Biochemist: The target is a recombinase domain-containing protein from Enterobacterales, possibly a single domain of it: MYGKLRNSKTAIFDEKVKPVFEELIEYGFGYSALANALNTKGIPTRWGQHWTIDSVRQTLKRLDLKTL

The starting binder is a nanobody, numbered sequentially rather than by an antibody scheme: QVQLQESGGGLVQPGGSLRLSCAASGSISKRVTKGWYRQDPGKGRELVALIFAGGTTMYAGSVKGRFTISRDNAKNTVYLEMSSLKPEDTAVYYCNADTLDRNKPFKDFWGQGTQVTVSS

Structure prediction before any mutation:
């Protein structure tokens, strides 16, 4: 997993979005609500893609976050 | 019930600066994400900048480092400070306020827009 520790697009993206996920989780957002909120606001994934439940789940795992 | 009013748009030369303001009237909940979007004629509306209720900001890649979103909660106002403006930034800029509630439909509030034109 050597690439995960470098200044990759993923690491930069994750640092920026972690506080957003923390805030929305605190409001009680689950996987689907997180995906919907981010998509509605026009915030893409790090690859420019639409958020899905899978991409939210993978991002939460990378951030070491859990929904309430 | 909530009305948003943008101001500060105008004509500016490339490399110039503008400050947009968006004043809200009416009562807005504490769980509100505020933002700026922009739109060229015949194109979709594009995210420019967001400020979340907790203070986290996010920017479109095309404006990062040149634009700054900020807010004054006492005045119910959000700002977009734009610098190093380019012709590509020419658009109508819209203020948005978005209520964050997992259990209810989104309540989006939009301003009428303010024109920004970057031209020699």
């Amino acid at each position: 997993m050597y690439g995960k520790l470098r200044n990759s697009k993923t690491a930069i993206f994750d640092e920026k979005v972690k506080p957003v996920f923390e805030e929305l989780i605190e409001y009680g957002f689950g996987y689907s609500a997180l995906a919907n909120a981010l998509n509605t606001k026009g915030i893409p994934t790090r690859w420019g893609q639409h958020w899905t439940i899978d991409s939210v789940r993978q991002t939460l795992k990378r951030l070491d976050l859990k929904t309430l | 019930q909530v009305q948003l009013q943008e101001s500060g748009g105008g004509l500016v030369q490339p490399g110039g600066s503008l400050r947009l303001s968006c004043a809200a009237s009416g009562s807005i909940s504490k769980r509100v994400t505020k933002g700026w979007y922009r739109q060229d004629p015949g194109k979709g509306r594009e995210l420019v900048a967001l400020i979340f209720a907790g203070g986290t900001t996010m920017y479109a890649g095309s404006v990062k480092g040149r634009f700054t979103i900020s807010r004054d909660n006492a005045k119910n106002t959000v700002y977009l400070e734009m610098s190093s403006l380019k012709p590509e930034d020419t658009a109508v800029y819209y203020c948005n306020a978005d209520t964050l509630d997992r259990n209810k439909p989104f309540k989006d509030f939009w301003g009428q827009g303010t024109q920004v034109t970057v031209s020699s």

Where do they meet?

Structural biologist: On a mostly helical surface. The binder's CDR2 lies against target Pro19, Val20, Glu23 and Ile43, while CDR1 and CDR3 reach target Tyr27. Binder Tyr37, in the framework, hydrogen-bonds to the backbone of target Lys41, and binder Asp98 forms a salt bridge with its side chain. All structures and outcomes here are a model's predictions, plausible but unmeasured. Each trial is compared with the best design so far, the template.

Biochemist: What does Gly54Arg do in CDR2?

Structural biologist: The predicted effect is positive. Glycine offers only a backbone hydrogen bond to target Glu23. Arginine lies against Glu23 and forms a salt bridge with target Glu26, so a long, positive side chain appears to suit this acidic patch. It enters the template.

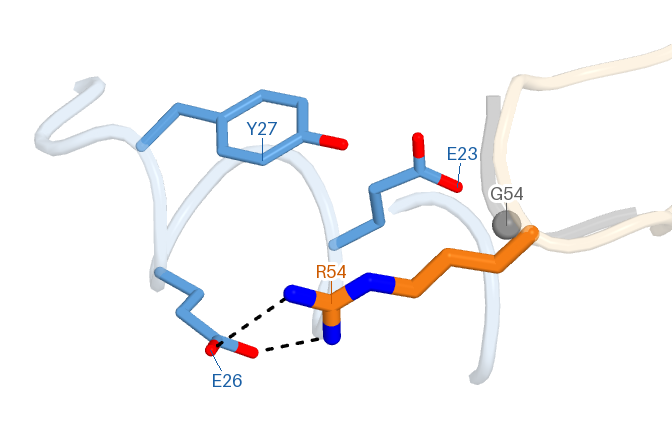
Gly54Arg beside target Glu23, Glu26 and Tyr27, with the old side chain gray, the new one orange and target residues blue. The close-ups each come from a single predicted structure, whose polar contacts are dashed; the text goes by what most predictions agree on, which may be fewer bonds.

Biochemist: And Arg31Glu/Phe52Leu?

Structural biologist: A predicted loss, so the template stands. In CDR1, Glu31 gives up the arginine's contact with target Tyr27. In CDR2, Leu52 keeps target Val20 and picks up Glu23, but lacks the ring's reach to Lys41 and Ile43. Either substitution could be responsible.

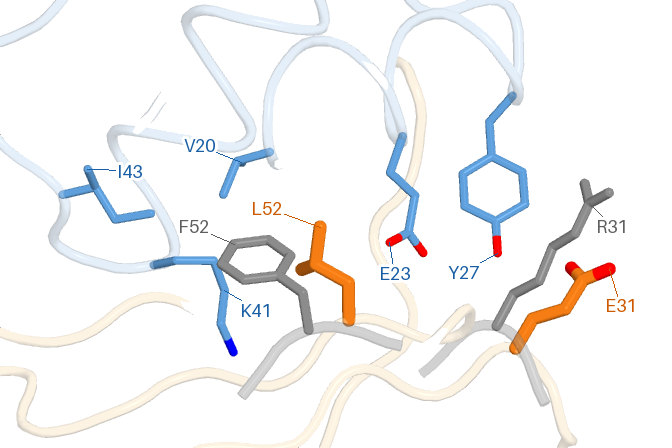
Arg31Glu/Phe52Leu with target Val20, Glu23, Tyr27, Lys41 and Ile43.

Biochemist: How does Asp98Ile fare in CDR3?

Structural biologist: It brings a large predicted loss. The salt bridge to target Lys41 disappears, and isoleucine only grazes Thr40 and Lys41. The likely cost is a lysine left beside a hydrocarbon side chain with no replacement partner.

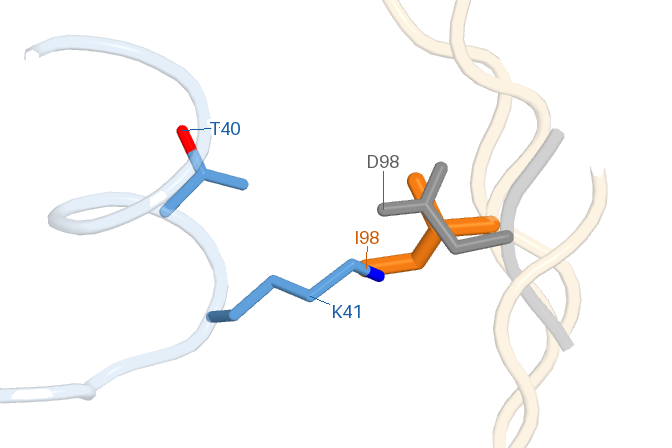
Asp98Ile with target Thr40 and Lys41.

Biochemist: What about Phe106Trp, in the same loop?

Structural biologist: The prediction is essentially unchanged. Phenylalanine rests on target Phe29 and Ala37, whereas tryptophan rests on Thr40. The larger ring seems merely to trade one surface for another, and the template keeps Phe106.

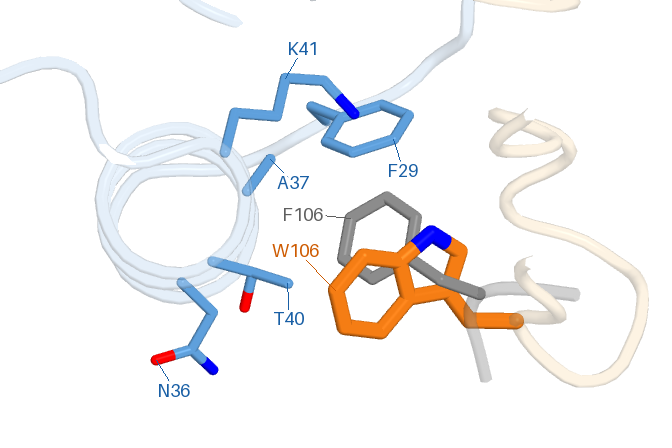
Phe106Trp with target Phe29, Asn36, Ala37, Thr40 and Lys41.

Biochemist: And Met58Tyr/Asp98Glu?

Structural biologist: The predicted effect is neutral, and neither is kept. In CDR2, methionine touches target Ile43, while tyrosine also covers Lys16 and Val20. Glu98 preserves the salt bridge to target Lys41 and adds a hydrogen bond to Thr40, but binder Phe52 loses target Ile43. The substitutions may each matter little, or may cancel.

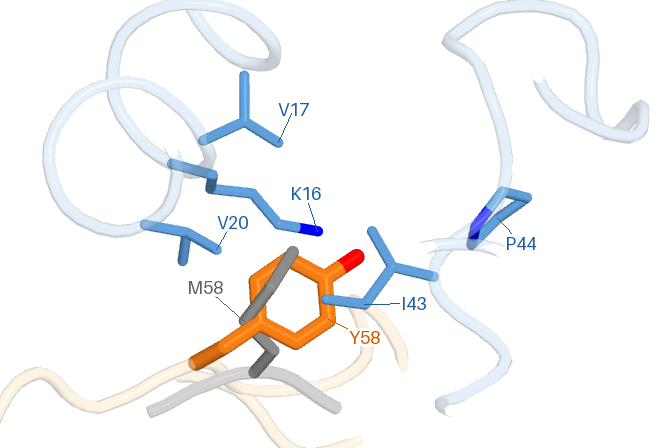
Met58Tyr with target Lys16, Val17, Val20, Ile43 and Pro44.

Biochemist: What comes of Arg31Val/Arg102Pro?

Structural biologist: A predicted gain, and both join the template. Val31 makes no lasting contact, but neighboring Val32 takes over against target Tyr27. In CDR3, Pro102 lies on target Gly28 and Phe29, as the arginine did. Proline may stiffen the loop, though the credit cannot be divided between the two.

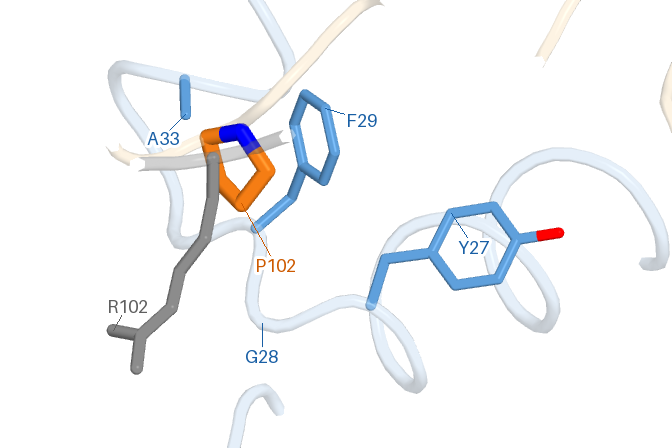
Arg102Pro with target Tyr27, Gly28, Phe29 and Ala33.

Biochemist: And Val32Trp/Thr56Met?

Structural biologist: The predicted effect is strongly negative. Trp32 leaves target Tyr27 for Leu24, Ala37 and Lys41, while Met56 keeps the threonine's contacts with target Pro19 and Val20. Binder Ala53 and Arg54 both lose their backbone hydrogen bonds to target Glu23. Added bulk at either position may be pushing CDR2 out of place.

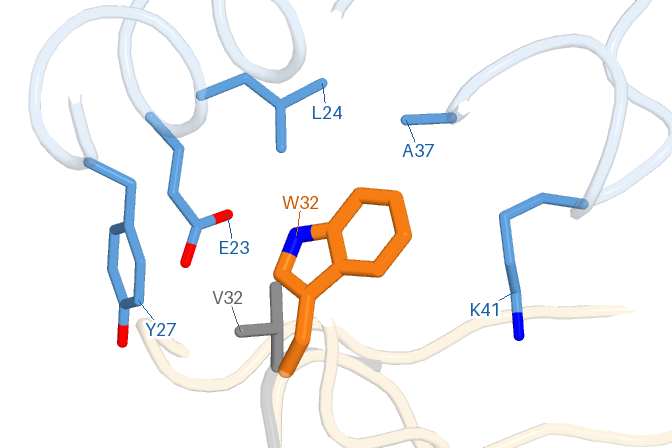
Val32Trp with target Glu23, Leu24, Tyr27, Ala37 and Lys41.

Biochemist: What happens with Arg54Phe/Phe106Ile?

Structural biologist: There is a large predicted loss. Phe54 keeps the backbone bond to target Glu23 and lies against Glu23, Glu26 and Tyr27, but cannot form a salt bridge. Ile106 retains target Asn36 and Thr40 while losing Phe29 and Ala37. A charge pair and an aromatic contact go together, and both may contribute.

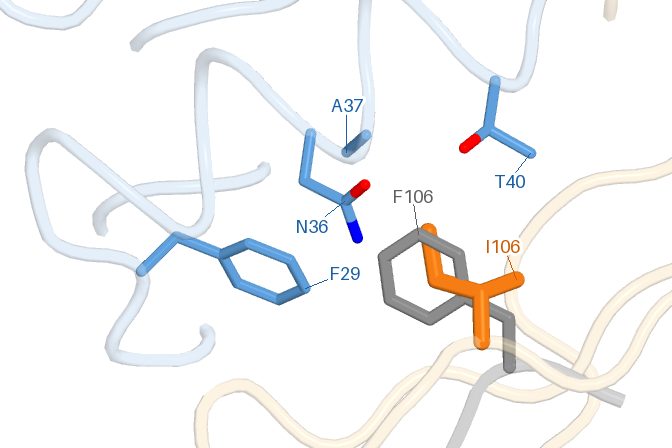
Phe106Ile with target Phe29, Asn36, Ala37 and Thr40.

Biochemist: How about Leu100Val in CDR3?

Structural biologist: Its predicted effect is negative. In this template, leucine sits against target Ala37 and Lys41. The shorter valine touches Tyr27 instead, and binder Phe106 loses target Asn36 and Thr40. Leucine's shape may help seat the rest of the loop.

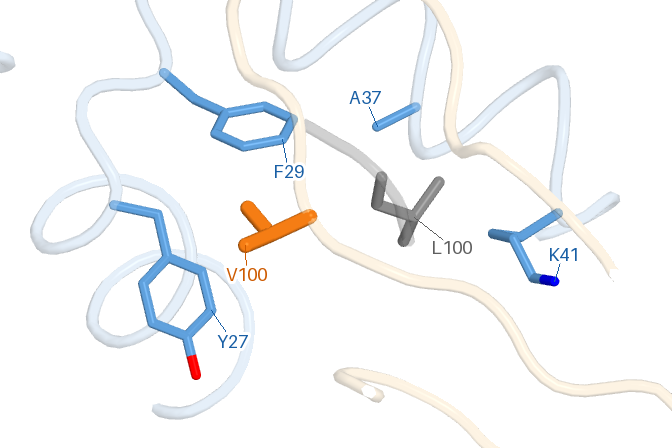
Leu100Val with target Tyr27, Phe29, Ala37 and Lys41.

Biochemist: And Leu100Ser?

Structural biologist: Also a predicted loss. Serine touches target Phe29 rather than Ala37 and Lys41. Binder Asn96 loses its hydrogen bond to target Lys41, although binder Thr33 gains one. A small polar group probably cannot fill the space leucine occupies.

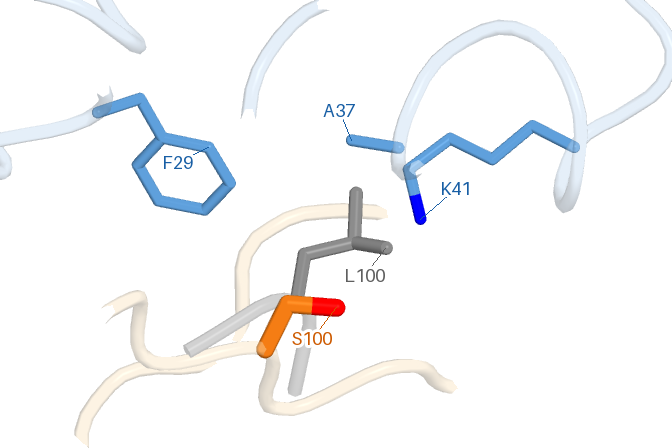
Leu100Ser with target Phe29, Ala37 and Lys41.

Biochemist: What does Ala53Phe do in CDR2?

Structural biologist: It gives a predicted loss. Alanine hydrogen-bonds to target Glu23 through its backbone. With phenylalanine that bond is gone, and the ring hardly meets Glu23 or Tyr27. A small residue presumably lets the backbone approach closely.

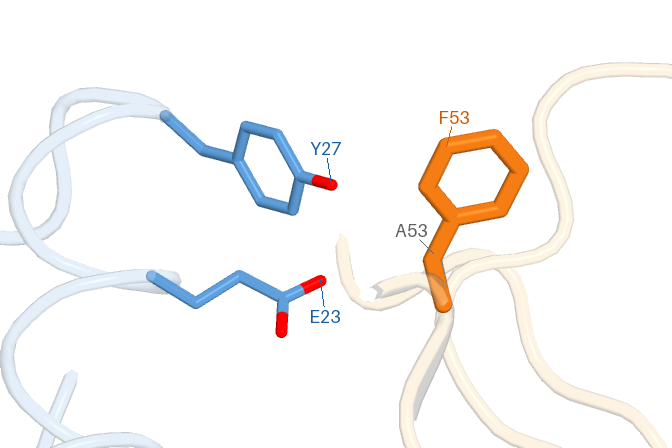
Ala53Phe with target Glu23 and Tyr27.

Biochemist: And Val32Ile/Met58Tyr?

Structural biologist: The predicted effect is positive, and the pair is carried forward. Ile32 stays on target Tyr27, and Tyr58 adds target Lys16 to the methionine's Val20 and Ile43. Binder Phe52 gains target Glu23 and Leu24, binder Thr56 hydrogen-bonds to Glu23, and binder Lys64 no longer sits near the like-charged target Lys16. Tyr58 appeared earlier in a neutral pair on another template, so neither substitution can claim the gain alone.

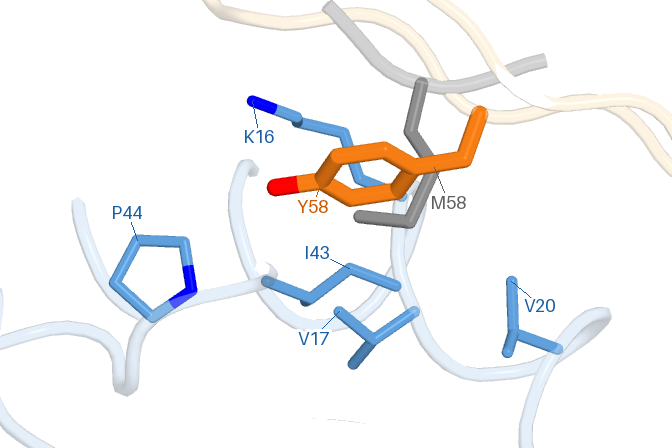
Met58Tyr, here paired with Val32Ile, beside target Lys16, Val17, Val20, Ile43 and Pro44.

Biochemist: What about Asp98Gly?

Structural biologist: No appreciable change is predicted, and Asp98 stays. Glycine loses the salt bridge and scarcely contacts target Lys41, but binder Asp108 now pairs with that lysine and binder Thr33 hydrogen-bonds to it. Glycine may leave room for substitutes where isoleucine did not. The lysine seems to need a partner, though not necessarily at position 98.

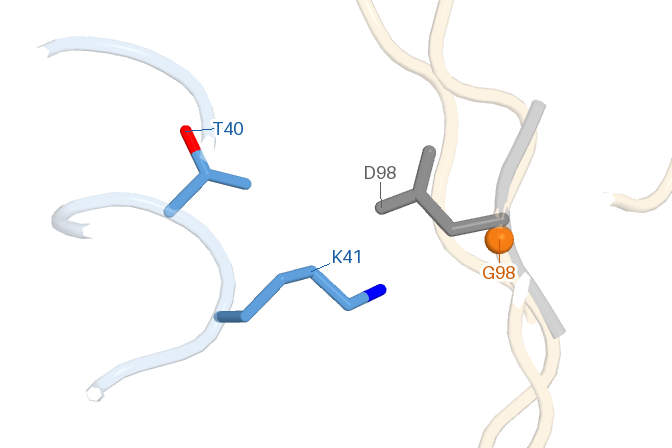
Asp98Gly with target Thr40 and Lys41.

Biochemist: And Phe52Trp/Asp98Gln?

Structural biologist: Together they cause a large predicted loss. Trp52 keeps target Val20 and Leu24 but exchanges Glu23 for Lys41. Binder Thr56 and Tyr58 both come off target Val20, and Thr56 loses its bond to Glu23, which suggests crowding. Gln98 hydrogen-bonds to target Lys41 without balancing its charge, so it may share the cost.

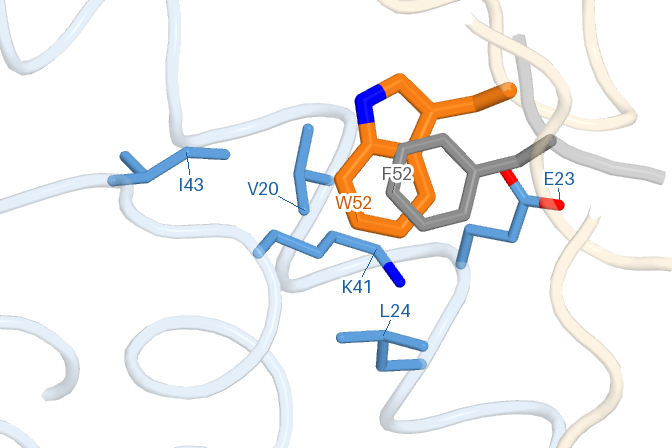
Phe52Trp with target Val20, Glu23, Leu24, Lys41 and Ile43.

Biochemist: How does Phe52Arg/Asp101Tyr fare?

Structural biologist: The predicted effect is strongly negative, and the binder cannot be placed reliably, so the new contacts are unknown. In the template, Phe52 covers target Val20, Glu23 and Leu24, while Asp101 in CDR3 only brushes target Phe29. A charge on the hydrophobic Val20 and Leu24 patch is a plausible cause, but Tyr101 cannot be excluded.

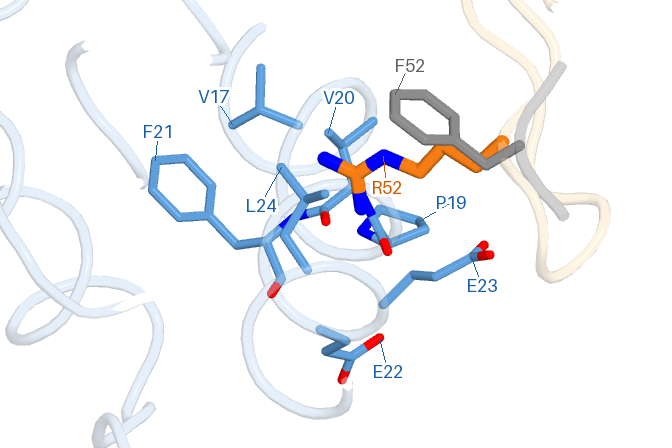
Phe52Arg, laid onto the template's pose, with target Val17, Pro19, Val20, Phe21, Glu22, Glu23 and Leu24.

Biochemist: And Leu100Tyr?

Structural biologist: That is a predicted loss. Tyrosine keeps target Ala37 and reaches Phe29 but gives up Lys41, and binder Phe106 loses target Asn36. Smaller and larger replacements alike lose the lysine contact, which suggests that leucine's particular fit matters.

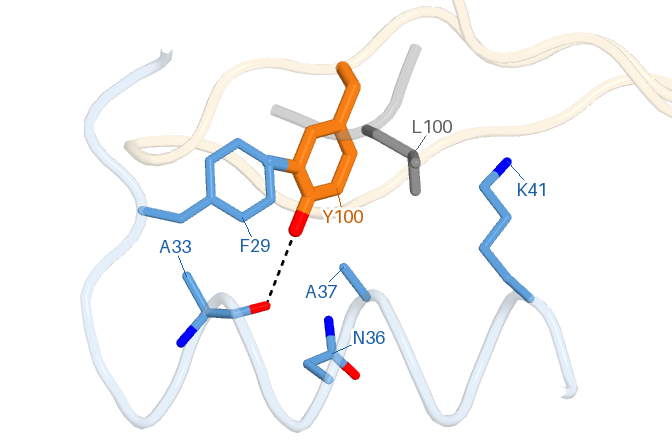
Leu100Tyr with target Phe29, Ala33, Asn36, Ala37 and Lys41.

Biochemist: What does Tyr58Lys do?

Structural biologist: It produces a large predicted loss, with no dependable binding position to inspect. Tyrosine spans target Lys16, Val20 and Ile43. Lysine would remove the ring from that largely nonpolar surface and bring a positive charge near Lys16, both likely drawbacks.

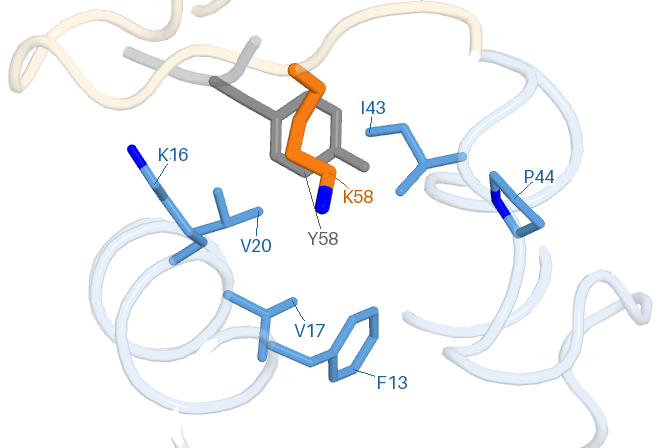
Tyr58Lys with target Phe13, Lys16, Val17, Val20, Ile43 and Pro44.

Biochemist: And Arg54His/Tyr58Glu?

Structural biologist: The predicted effect is strongly negative, and the binder's placement is again uncertain. Histidine, shorter and mostly neutral, is unlikely to reproduce the salt bridge to target Glu26. Glutamate might complement target Lys16, but would put a charge by Val20 and Ile43. Their separate effects are unknown.

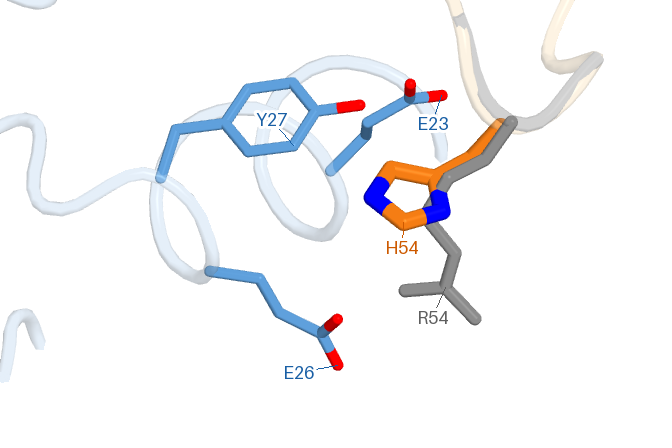
Arg54His, laid onto the template's pose, with target Glu23, Glu26 and Tyr27.

Biochemist: Which design comes out best overall?

Structural biologist: The one carrying Arg31Val/Val32Ile/Gly54Arg/Met58Tyr/Arg102Pro. It shows a large predicted gain over the start, and its interface is modelled with confidence.

Its sequence is: QVQLQESGGGLVQPGGSLRLSCAASGSISKVITKGWYRQDPGKGRELVALIFARGTTYYAGSVKGRFTISRDNAKNTVYLEMSSLKPEDTAVYYCNADTLDPNKPFKDFWGQGTQVTVSS

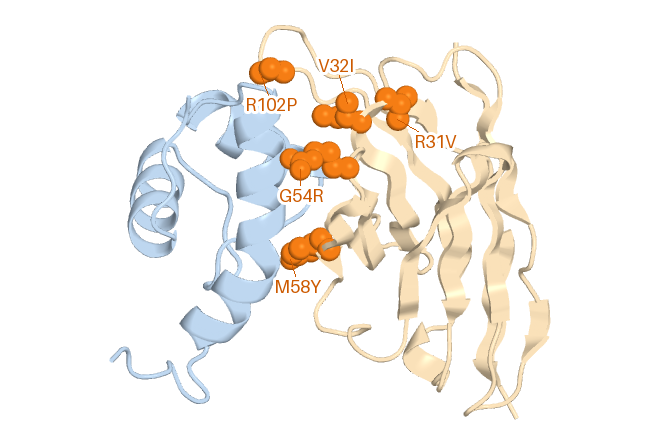
The whole final complex, with the target pale blue, the binder pale orange and the side chains that differ from the start as orange spheres.

Biochemist: So what does this target want from a binder?

Structural biologist: The predictions favor a close-fitting CDR2: Phe52 on target Val20 and Leu24, a small residue at 53 whose backbone can bond to target Glu23, and Arg54 paired with target Glu26. Binder Thr56 adds a hydrogen bond to Glu23, and position 58 suits an uncharged side chain such as tyrosine over target Val20 and Ile43.

Around target Lys41, they favor polar partners, here binder Tyr37, Asn96 and Asp98, including an acid within reach. Nonpolar packing comes from binder Leu50 on target Lys41 and Ile43, Ile32 on target Tyr27, Leu100 on target Ala37 and Lys41, Pro102 on target Gly28 and Phe29, and an aromatic at 106 near target Thr40.

They disfavor a bulky ring at 53, lysine at 58, isoleucine at 98, and valine, serine or tyrosine at 100. With less certainty, since these came only in pairs, they also argue against tryptophan at 32, replacing Phe52 and giving up the positive charge at 54.